User: How does an antibody grip a site where acidic loops lie beside exposed hydrophobic side chains? The target is a SWIM-type domain-containing protein from Micromonosporaceae.

Target: MRLSFDPEEPPEDPPAECVSPTVWRLSYRLHRSHQLAVADRCTCGDPFPCSSRRLVERGFLAALGVNTEVGRPGDLLDRLTQEER

Starting antibody Fv: VH: EVQLQESGPSLVKPSQTLSLTCSVTGDSIGSDYLSWIRKFPGNKLEYMGYILGKEFTYYHPSLKSRISITRDTSKNQYYLQLNSVTTEDTATYYCARAQLLYWGQGTSVTVSS VL: DIVLTQSPATLSVTPGDSVSLSCRASQSVSNKLHWYQQKSHESPRLLIKYASQSLSGIPSRFSGSGSGTDFTLSINSVETEDFGMYFCQQSKQLPRTFGGGTKLEIK

This is the structural model for those sequences.
């Protein structure tokens, strides 16, 4: 399976292969709000990379139709929505 | 603390397949992506490609017919396979992650008869 | 592919000098240009991300500037530990590409 984007520079709009645009857009917004800041910290204040960045990676994979968790996919969407707040 | 370490043969004959391993410690690789980069003699760096998750890959167009990047989550390892090597594939090979912030030490590979 | 051209290829200086290293892109990379240092027998070390964002543990004498096609890495008062290779790298477009490097060496 080929990708047309860089995971560290994701497009805001879901790519053509995306099966869940909602999960993609939530993951993108979380990605943008959790970036490397000064002093090796994430913009959220946690050490970089923070736990939200791991959630972002799972979110992009899930939006592309990849099952990335042993748990239930709905839990990922709930967590992404919660972190967006 | 996440650490990366490349391993594999230091000498490979032309036309053979180069196989390298990137071992990750300090974190699970289940949702991570990983890049392979190589440095040729003369200090030229080339981005070879990445793997995201189990099966999502990007390969440099010049390598697409010969390269394979894979992983094994049970061993916490990523793999690079480069088929049909020539002397022009002689380089130091690195794995890297987190926006190329974290790099392995590199492994030197010579392709020679 | 986006070609990154670094100049000069070699820069010979005395410790204490201030220097600027140039990186020019064949097309705009916006701010998606990053700088690495690589000393002999070491892996590349990220110094500056997104043209001007400094990383933790990087001495304040290193700074980056520019956008679009023209970028500069500045080192104020070079120290002996700074000698080595410097590479720019763009992440605007796949494949990610690196410049040819500038060797910073003692005069």
């Amino acid at each position: 399976m080929r990708l047309s984007f860089d995971p560290e520079e994701p497009p805001e709009d879901p790519p053509a292969e995306c099966v869940s645009p909602t999960v993609w857009r939530l993951s993108y917004r979380l990605h943008r709000s959790h970036q490397l800041a000064v002093a090796d910290r994430c913009t959220c204040g946690d050490p970089f990379p923070c736990s939200s960045r791991r959630l972002v990676e799972r979110g992009f994979l899930a939006a592309l139709g990849v099952n990335t968790e042993v748990g239930r996919p709905g839990d990922l969407l709930d967590r992404l929505t919660q972190e967006e707040r | 603390e996440v650490q990366l370490q490349e391993s594999g043969p230091s000498l490979v004959k032309p036309s053979q397949t180069l196989s390298l391993t990137c071992s990750v410690t300090g974190d699970s690789i289940g949702s991570d992506y990983l890049s392979w980069i190589r440095k040729f003699p003369g200090n030229k760096l080339e981005y070879m490609g990445y793997i995201l998750g189990k099966e999502f890959t990007y390969y440099h167009p010049s390598l697409k017919s010969r390269i394979s990047i894979t992983r094994d989550t049970s061993k916490n390892q990523y793999y690079l396979q480069l088929n049909s090597v020539t002397t022009e594939d002689t380089a130091t090979y690195y794995c890297a992650r987190a926006q190329l912030l974290y790099w392995g030490q590199g492994t030197s590979v010579t392709v020679s008869s | 592919d986006i070609v990154l051209t670094q100049s000069p290829a070699t820069l010979s200086v005395t410790p204490g000098d201030s220097v600027s290293l140039s990186c020019r892109a064949s097309q705009s990379v916006s701010n998606k240009l990053h700088w690495y240092q690589q000393k002999s027998h070491e892996s590349p070390r990220l110094l500056i991300k997104y043209a001007s964002q400094s990383l933790s543990g990087i001495p304040s004498r290193f700074s980056g500037s520019g956008s679009g096609t023209d970028f500069t890495l500045s080192i104020n008062s070079v120290e002996t530990e700074d000698f080595g290779m410097y590479f720019c790298q763009q992440s605007k477009q796949l494949p990610r590409t690196f410049g040819g490097g500038t060797k910073l060496e003692i005069k």

Reply: It has to offer polar partners to the carboxylates while covering the greasy surface. All structures and outcomes here are computed by a model, not measured. Numbering runs sequentially along each chain.

User: Heavy-chain Y33 lies against target P7 and E8, hydrogen-bonding to E8; T57 pairs backbones with target M1 and L3. Would Y33F+T57R make the binder better?

Reply: Probably not; it looks worse. The model cannot place this variant confidently. Phenylalanine lacks the hydroxyl and arginine adds bulk, so either might contribute.

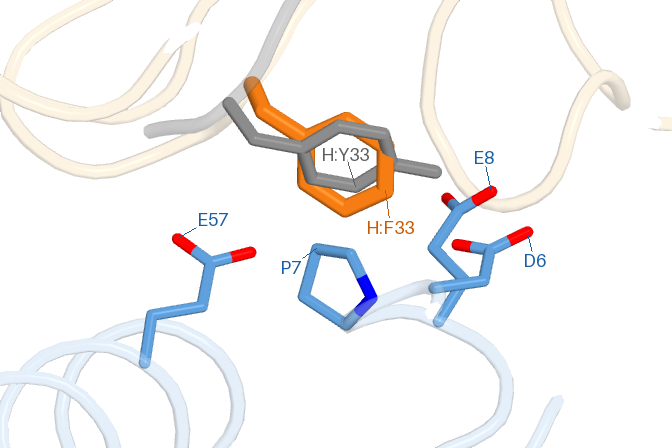
Heavy-chain Y33F near target P7 and E8, with old side chains gray, new ones orange and target residues blue. Dashes in these pictures mark polar contacts in a single prediction; some don't hold up in repeat predictions, and the text doesn't count them.

User: Light-chain K32 salt-bridges target E9, and L55 touches target L36. K32R+L55Y: keep or toss?

Reply: Toss; predicted binding worsens. No reliable pose emerges. The charge survives, so larger side chains may be the trouble.

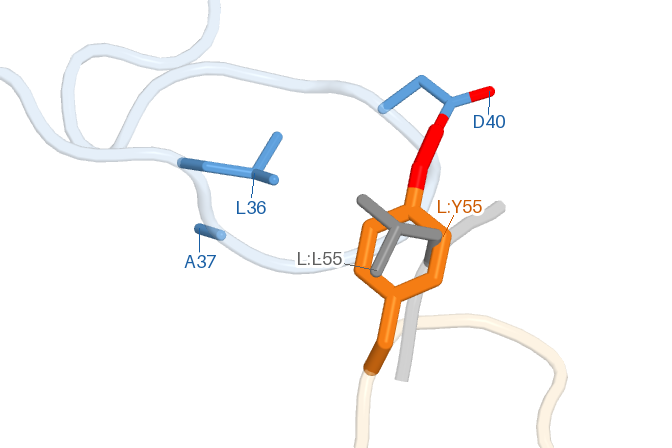
Light-chain L55Y near target L36, A37 and D40.

User: Heavy-chain S31 rests on target R58. Should I expect heavy-chain S31V+light-chain L55I, again at the L36 contact, to change binding?

Reply: Yes, for the worse, the model suggests. Docking is uncertain; both substitutions branch near the backbone, which might fit poorly.

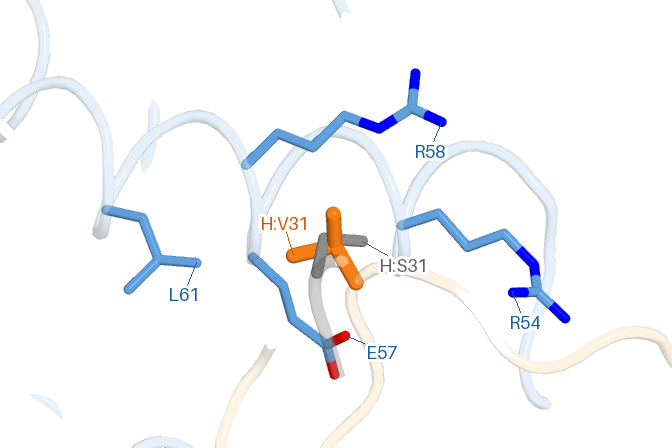
Heavy-chain S31V near target E57 and R58.

User: Light-chain Y50 and S91 both hydrogen-bond to target E9. Would Y50F+S91Y help?

Reply: Probably not; it looks worse. The pose is unresolved, but removing one hydroxyl and displacing another plausibly deprives E9 of partners.

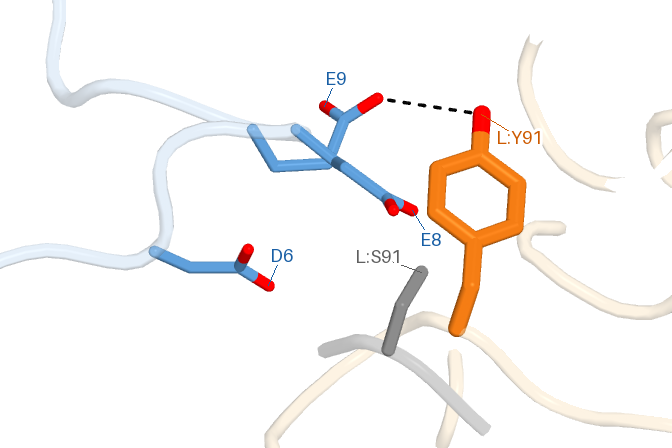
Light-chain S91Y near target E8 and E9.

User: Heavy-chain A98 grazes target E8; light-chain S56 meets target A39 and D40. Keep or toss A98G+S56Y?

Reply: Toss; binding is predicted to weaken. With no trustworthy pose, a looser loop or a crowding ring are only guesses.

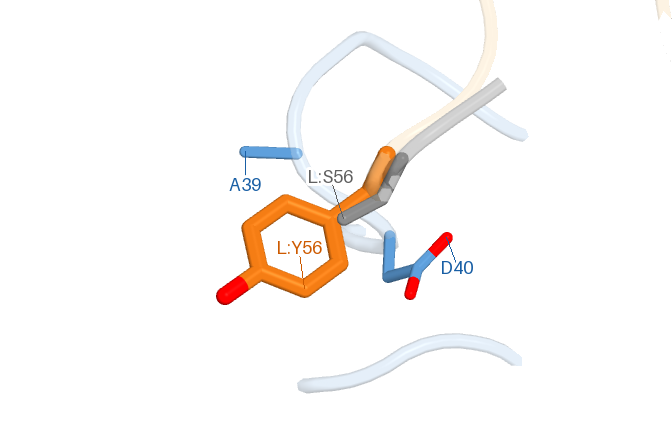
Light-chain S56Y, overlaid on the earlier pose, near target A39 and D40.

User: Does heavy-chain T57S+light-chain S91V, at the backbone pairing and the E9 hydrogen bond, leave binding intact?

Reply: No, predicted binding declines. The geometry is unclear, though valine cannot hydrogen-bond to E9 as serine does.

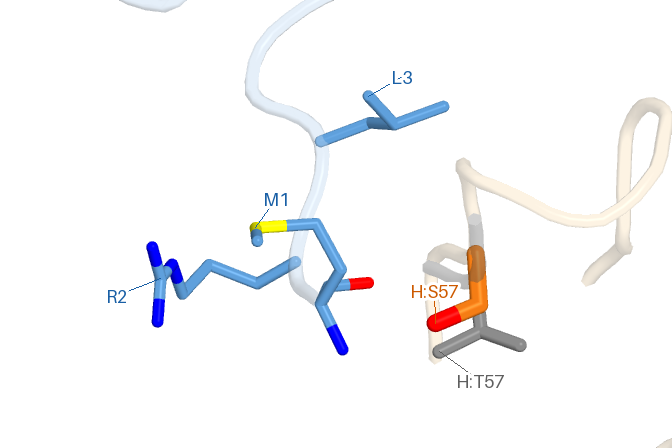
Heavy-chain T57S, overlaid on the earlier pose, near target M1, R2 and L3.

User: Heavy-chain D27 salt-bridges target R54, and light-chain R96 salt-bridges target D6. Would D27Y+R96T be better?

Reply: Probably not; it looks worse. No convincing complex forms. Both charges disappear, and either loss could matter.

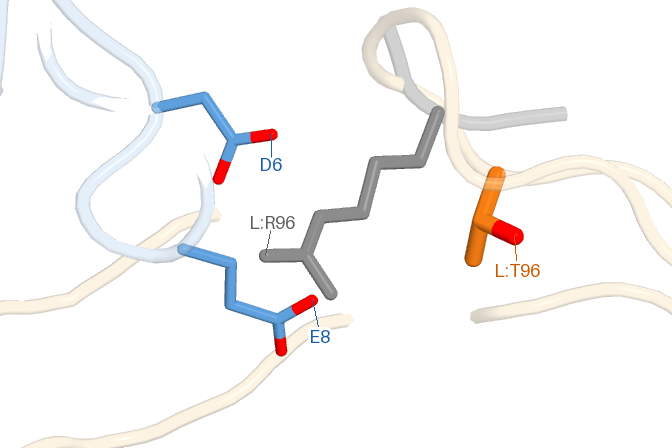
Light-chain R96T near target D6 and E8.

User: Heavy-chain L52 nestles against target L3, P7 and L61, while Y33 covers P7 and E8. Y33M+L52W: keep or toss?

Reply: Keep; predicted binding improves greatly, and this becomes the working design. M33 still covers P7 and E8, without the hydrogen bond. W52 additionally reaches target F60 and L64, although heavy-chain Y50 and T57 each lose a hydrogen bond to the target backbone. Fuller hydrophobic burial is a likely reason, but the substitutions share the credit.

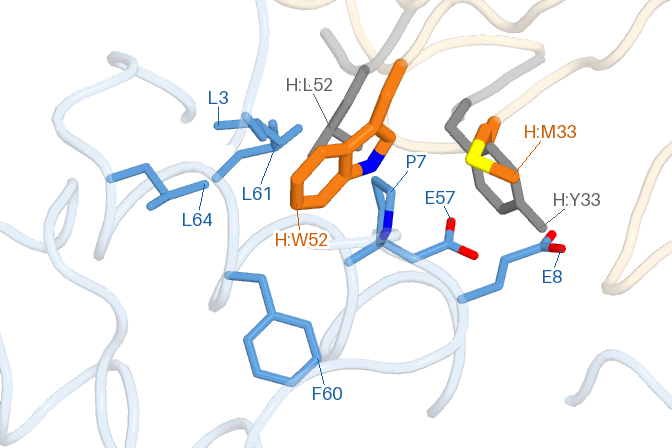
Heavy-chain L52W and Y33M near target P7, E8, F60 and L64.

User: Light-chain R96 now bridges both target D6 and E8. Should I expect R96V to change binding?

Reply: Yes, much for the worse in the prediction. The pose becomes unreliable, probably because two carboxylates lose their shared positive partner.

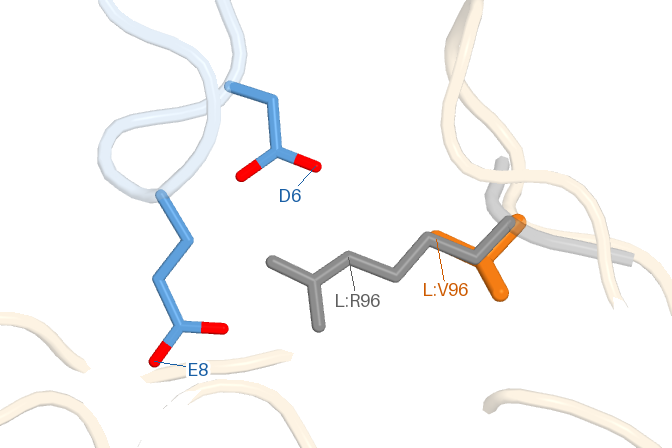
Light-chain R96V, overlaid on the earlier pose, near target D6 and E8.

User: Heavy-chain L101 leans on target L36. Would L101R improve things?

Reply: Probably not; it looks worse. Arginine retains L36 and salt-bridges target D40, while light-chain S91 loses packing against E9. The new bridge apparently does not pay off in this setting.

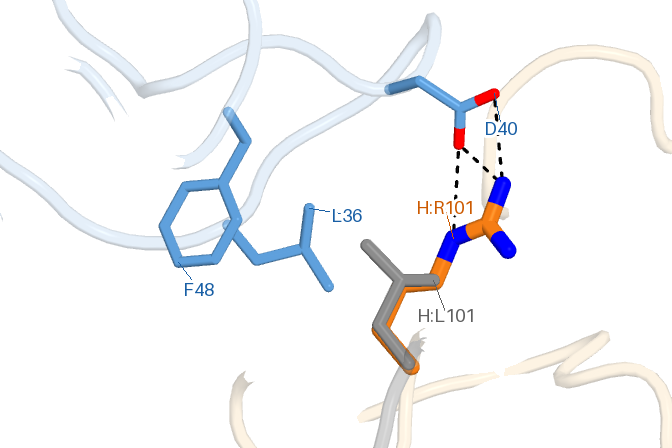
Heavy-chain L101R near target L36 and D40.

User: Heavy-chain A98 now touches target F48, and light-chain L94 touches target D6. Keep or toss A98P+L94I?

Reply: Either; predicted binding is about the same, so the working design stays. P98 meets target P49 instead, and I94 adds target F5. These look like roughly equivalent nonpolar contacts.

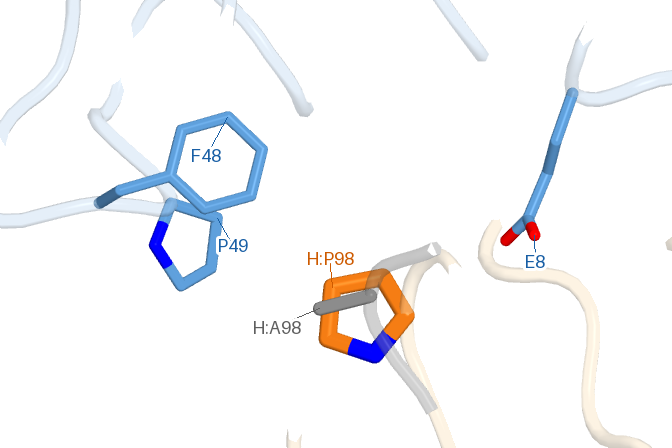
Heavy-chain A98P near target F48 and P49.

User: Heavy-chain S28 skims target R54; S31 sits against target E57 and R58. Does S28L+S31R leave binding intact?

Reply: No, it is expected to weaken. L28 finds no lasting contact, and R31 trades E57 for target L61. A positive charge beside target R58 may be unwelcome.

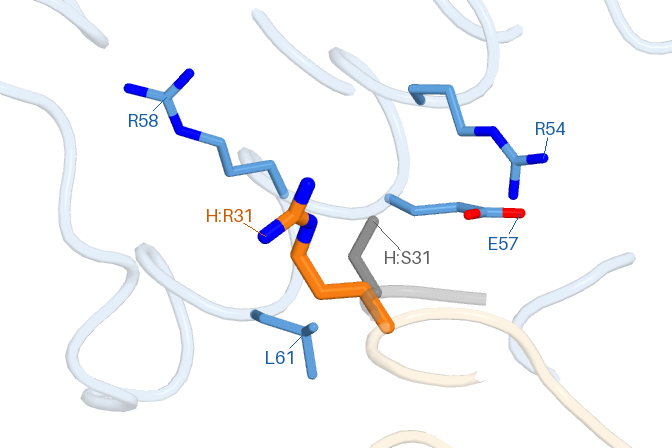
Heavy-chain S31R near target E57, R58 and L61.

User: Heavy-chain D32 has a backbone hydrogen bond with target E57, and W52 spans the hydrophobic patch. Would D32N+W52Y be better?

Reply: Probably not; it looks unchanged, and neither is carried forward. Y52 gives up F60 and L64, while N32 hydrogen-bonds to E57 and touches L61. Removing a negative charge near E57 might offset the smaller ring.

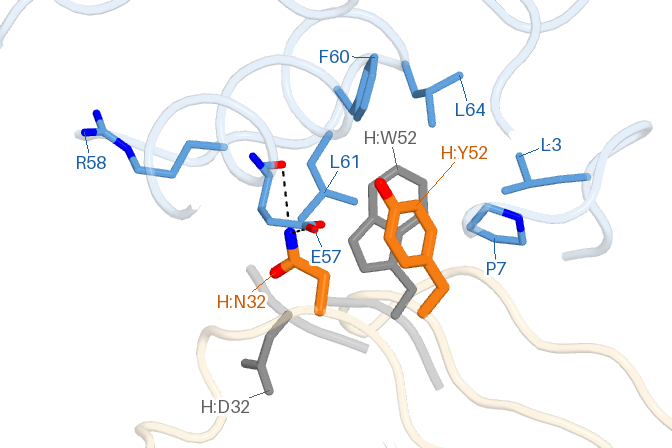
Heavy-chain W52Y and D32N near target E57, F60, L61 and L64.

User: Heavy-chain I29 has no stable target contact; light-chain S56 now hydrogen-bonds to target D40. I29F+S56T: keep or toss?

Reply: Keep; predicted binding improves, and both join the working design. F29 reaches target F48 and P49, while T56 rests on A39. Heavy-chain Y50 and T57 regain their bonds to the target backbone, and W52 hydrogen-bonds to E57. The added ring may help seat the antibody, though neither substitution is tested alone.

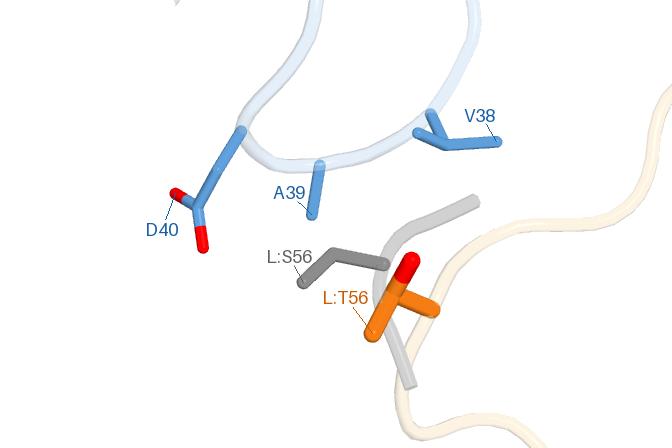
Light-chain S56T near target A39 and D40.

User: Light-chain Y50 hydrogen-bonds to target E9, and T56 touches A39. Should I expect Y50F+T56S to change binding?

Reply: Yes, for the worse, by the prediction. S56 returns to D40, but F50 only brushes E9. Both variants containing Y50F fare worse, which suggests, without isolating it, that the hydroxyl matters.

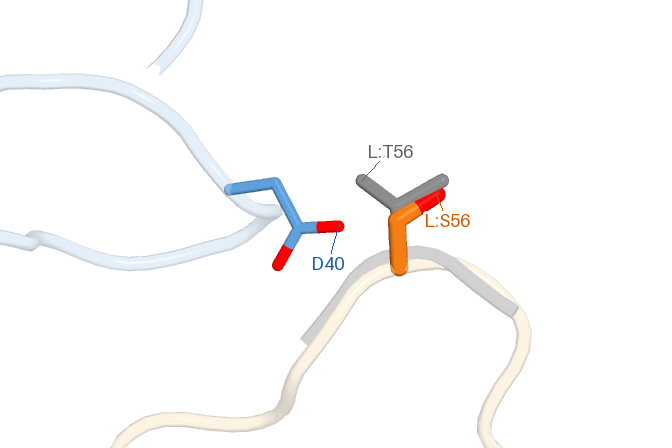
Light-chain T56S near target D40, with the old binder overlaid on the new pose.

User: Light-chain S54 is just within reach of target A37. Would S54Y help?

Reply: Probably not; it looks worse. The ring merely grazes target V38, and the contacts do not explain the decline.

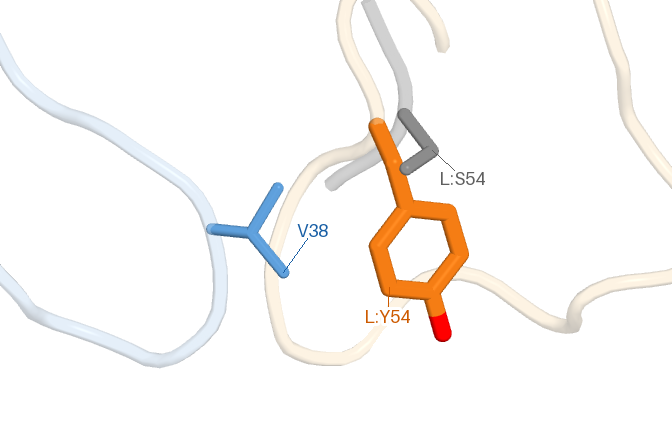
Light-chain S54Y near target V38.

User: Heavy-chain Y59 lies along target R2; Q99 contacts target E8, with a backbone hydrogen bond. Keep or toss Y59W+Q99D?

Reply: Toss; predicted binding worsens. W59 still meets R2, but D99 puts negative charge beside E8 and E9, and light-chain R96 loses its bridge to E8. Repulsion seems the likelier cause.

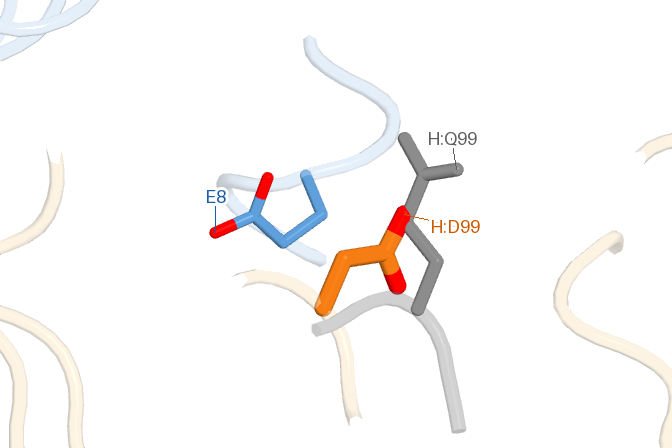
Heavy-chain Q99D near target E8.

User: Heavy-chain L101 now makes only glancing contact with target L36. Does L101R in this working design change binding?

Reply: Yes, for the better, the model predicts, so it stays. R101 again salt-bridges D40, and now light-chain Q53 and T56 gain hydrogen bonds to target L36 and D40, respectively. The same substitution fares worse before I29F+S56T, so its value seems to depend on the surroundings; here leucine may have less to lose.

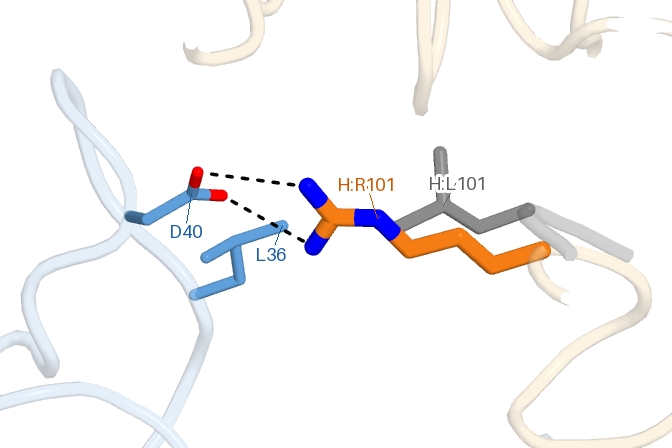
Heavy-chain L101R near target L36 and D40.

User: Which design is best overall, and what does this target want?

Reply: The best carries heavy-chain I29F+Y33M+L52W+L101R and light-chain S56T. Its predicted binding is far better than the start's, with moderate confidence in the interface.

Final design: VH: EVQLQESGPSLVKPSQTLSLTCSVTGDSFGSDMLSWIRKFPGNKLEYMGYIWGKEFTYYHPSLKSRISITRDTSKNQYYLQLNSVTTEDTATYYCARAQLRYWGQGTSVTVSS VL: DIVLTQSPATLSVTPGDSVSLSCRASQSVSNKLHWYQQKSHESPRLLIKYASQSLTGIPSRFSGSGSGTDFTLSINSVETEDFGMYFCQQSKQLPRTFGGGTKLEIK

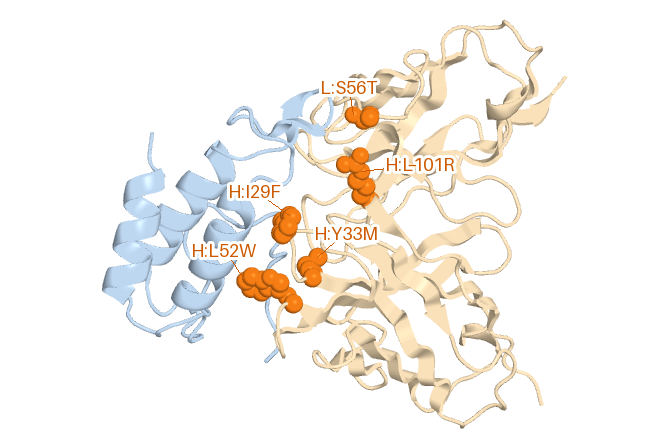
The final complex, with the target pale blue, the binder pale orange and side chains differing from the start as orange spheres.

The predictions favor positive charges and hydrogen-bond donors around the target's acidic loop. Light-chain R96, the best-supported requirement, pairs with D6 and E8, while light-chain K32, Y50 and S91 surround E9.

For the hydrophobic patch around target L3, P7, F60, L61 and L64, they favor a large aromatic at heavy-chain 52, alongside M33 and F56, with T57 pairing backbones with the target's N-terminus. At the edges, they favor heavy-chain F29 against target P49 and D27 opposite R54. Heavy-chain R101 suits target D40, but only in the design containing heavy-chain F29 and light-chain T56.

They argue against removing light-chain R96's charge or putting tyrosine at light-chain 54. More tentatively, since these come in pairs, they disfavor stripping hydroxyls from E9's partners, an acid at heavy-chain 99, and larger side chains at heavy-chain 31.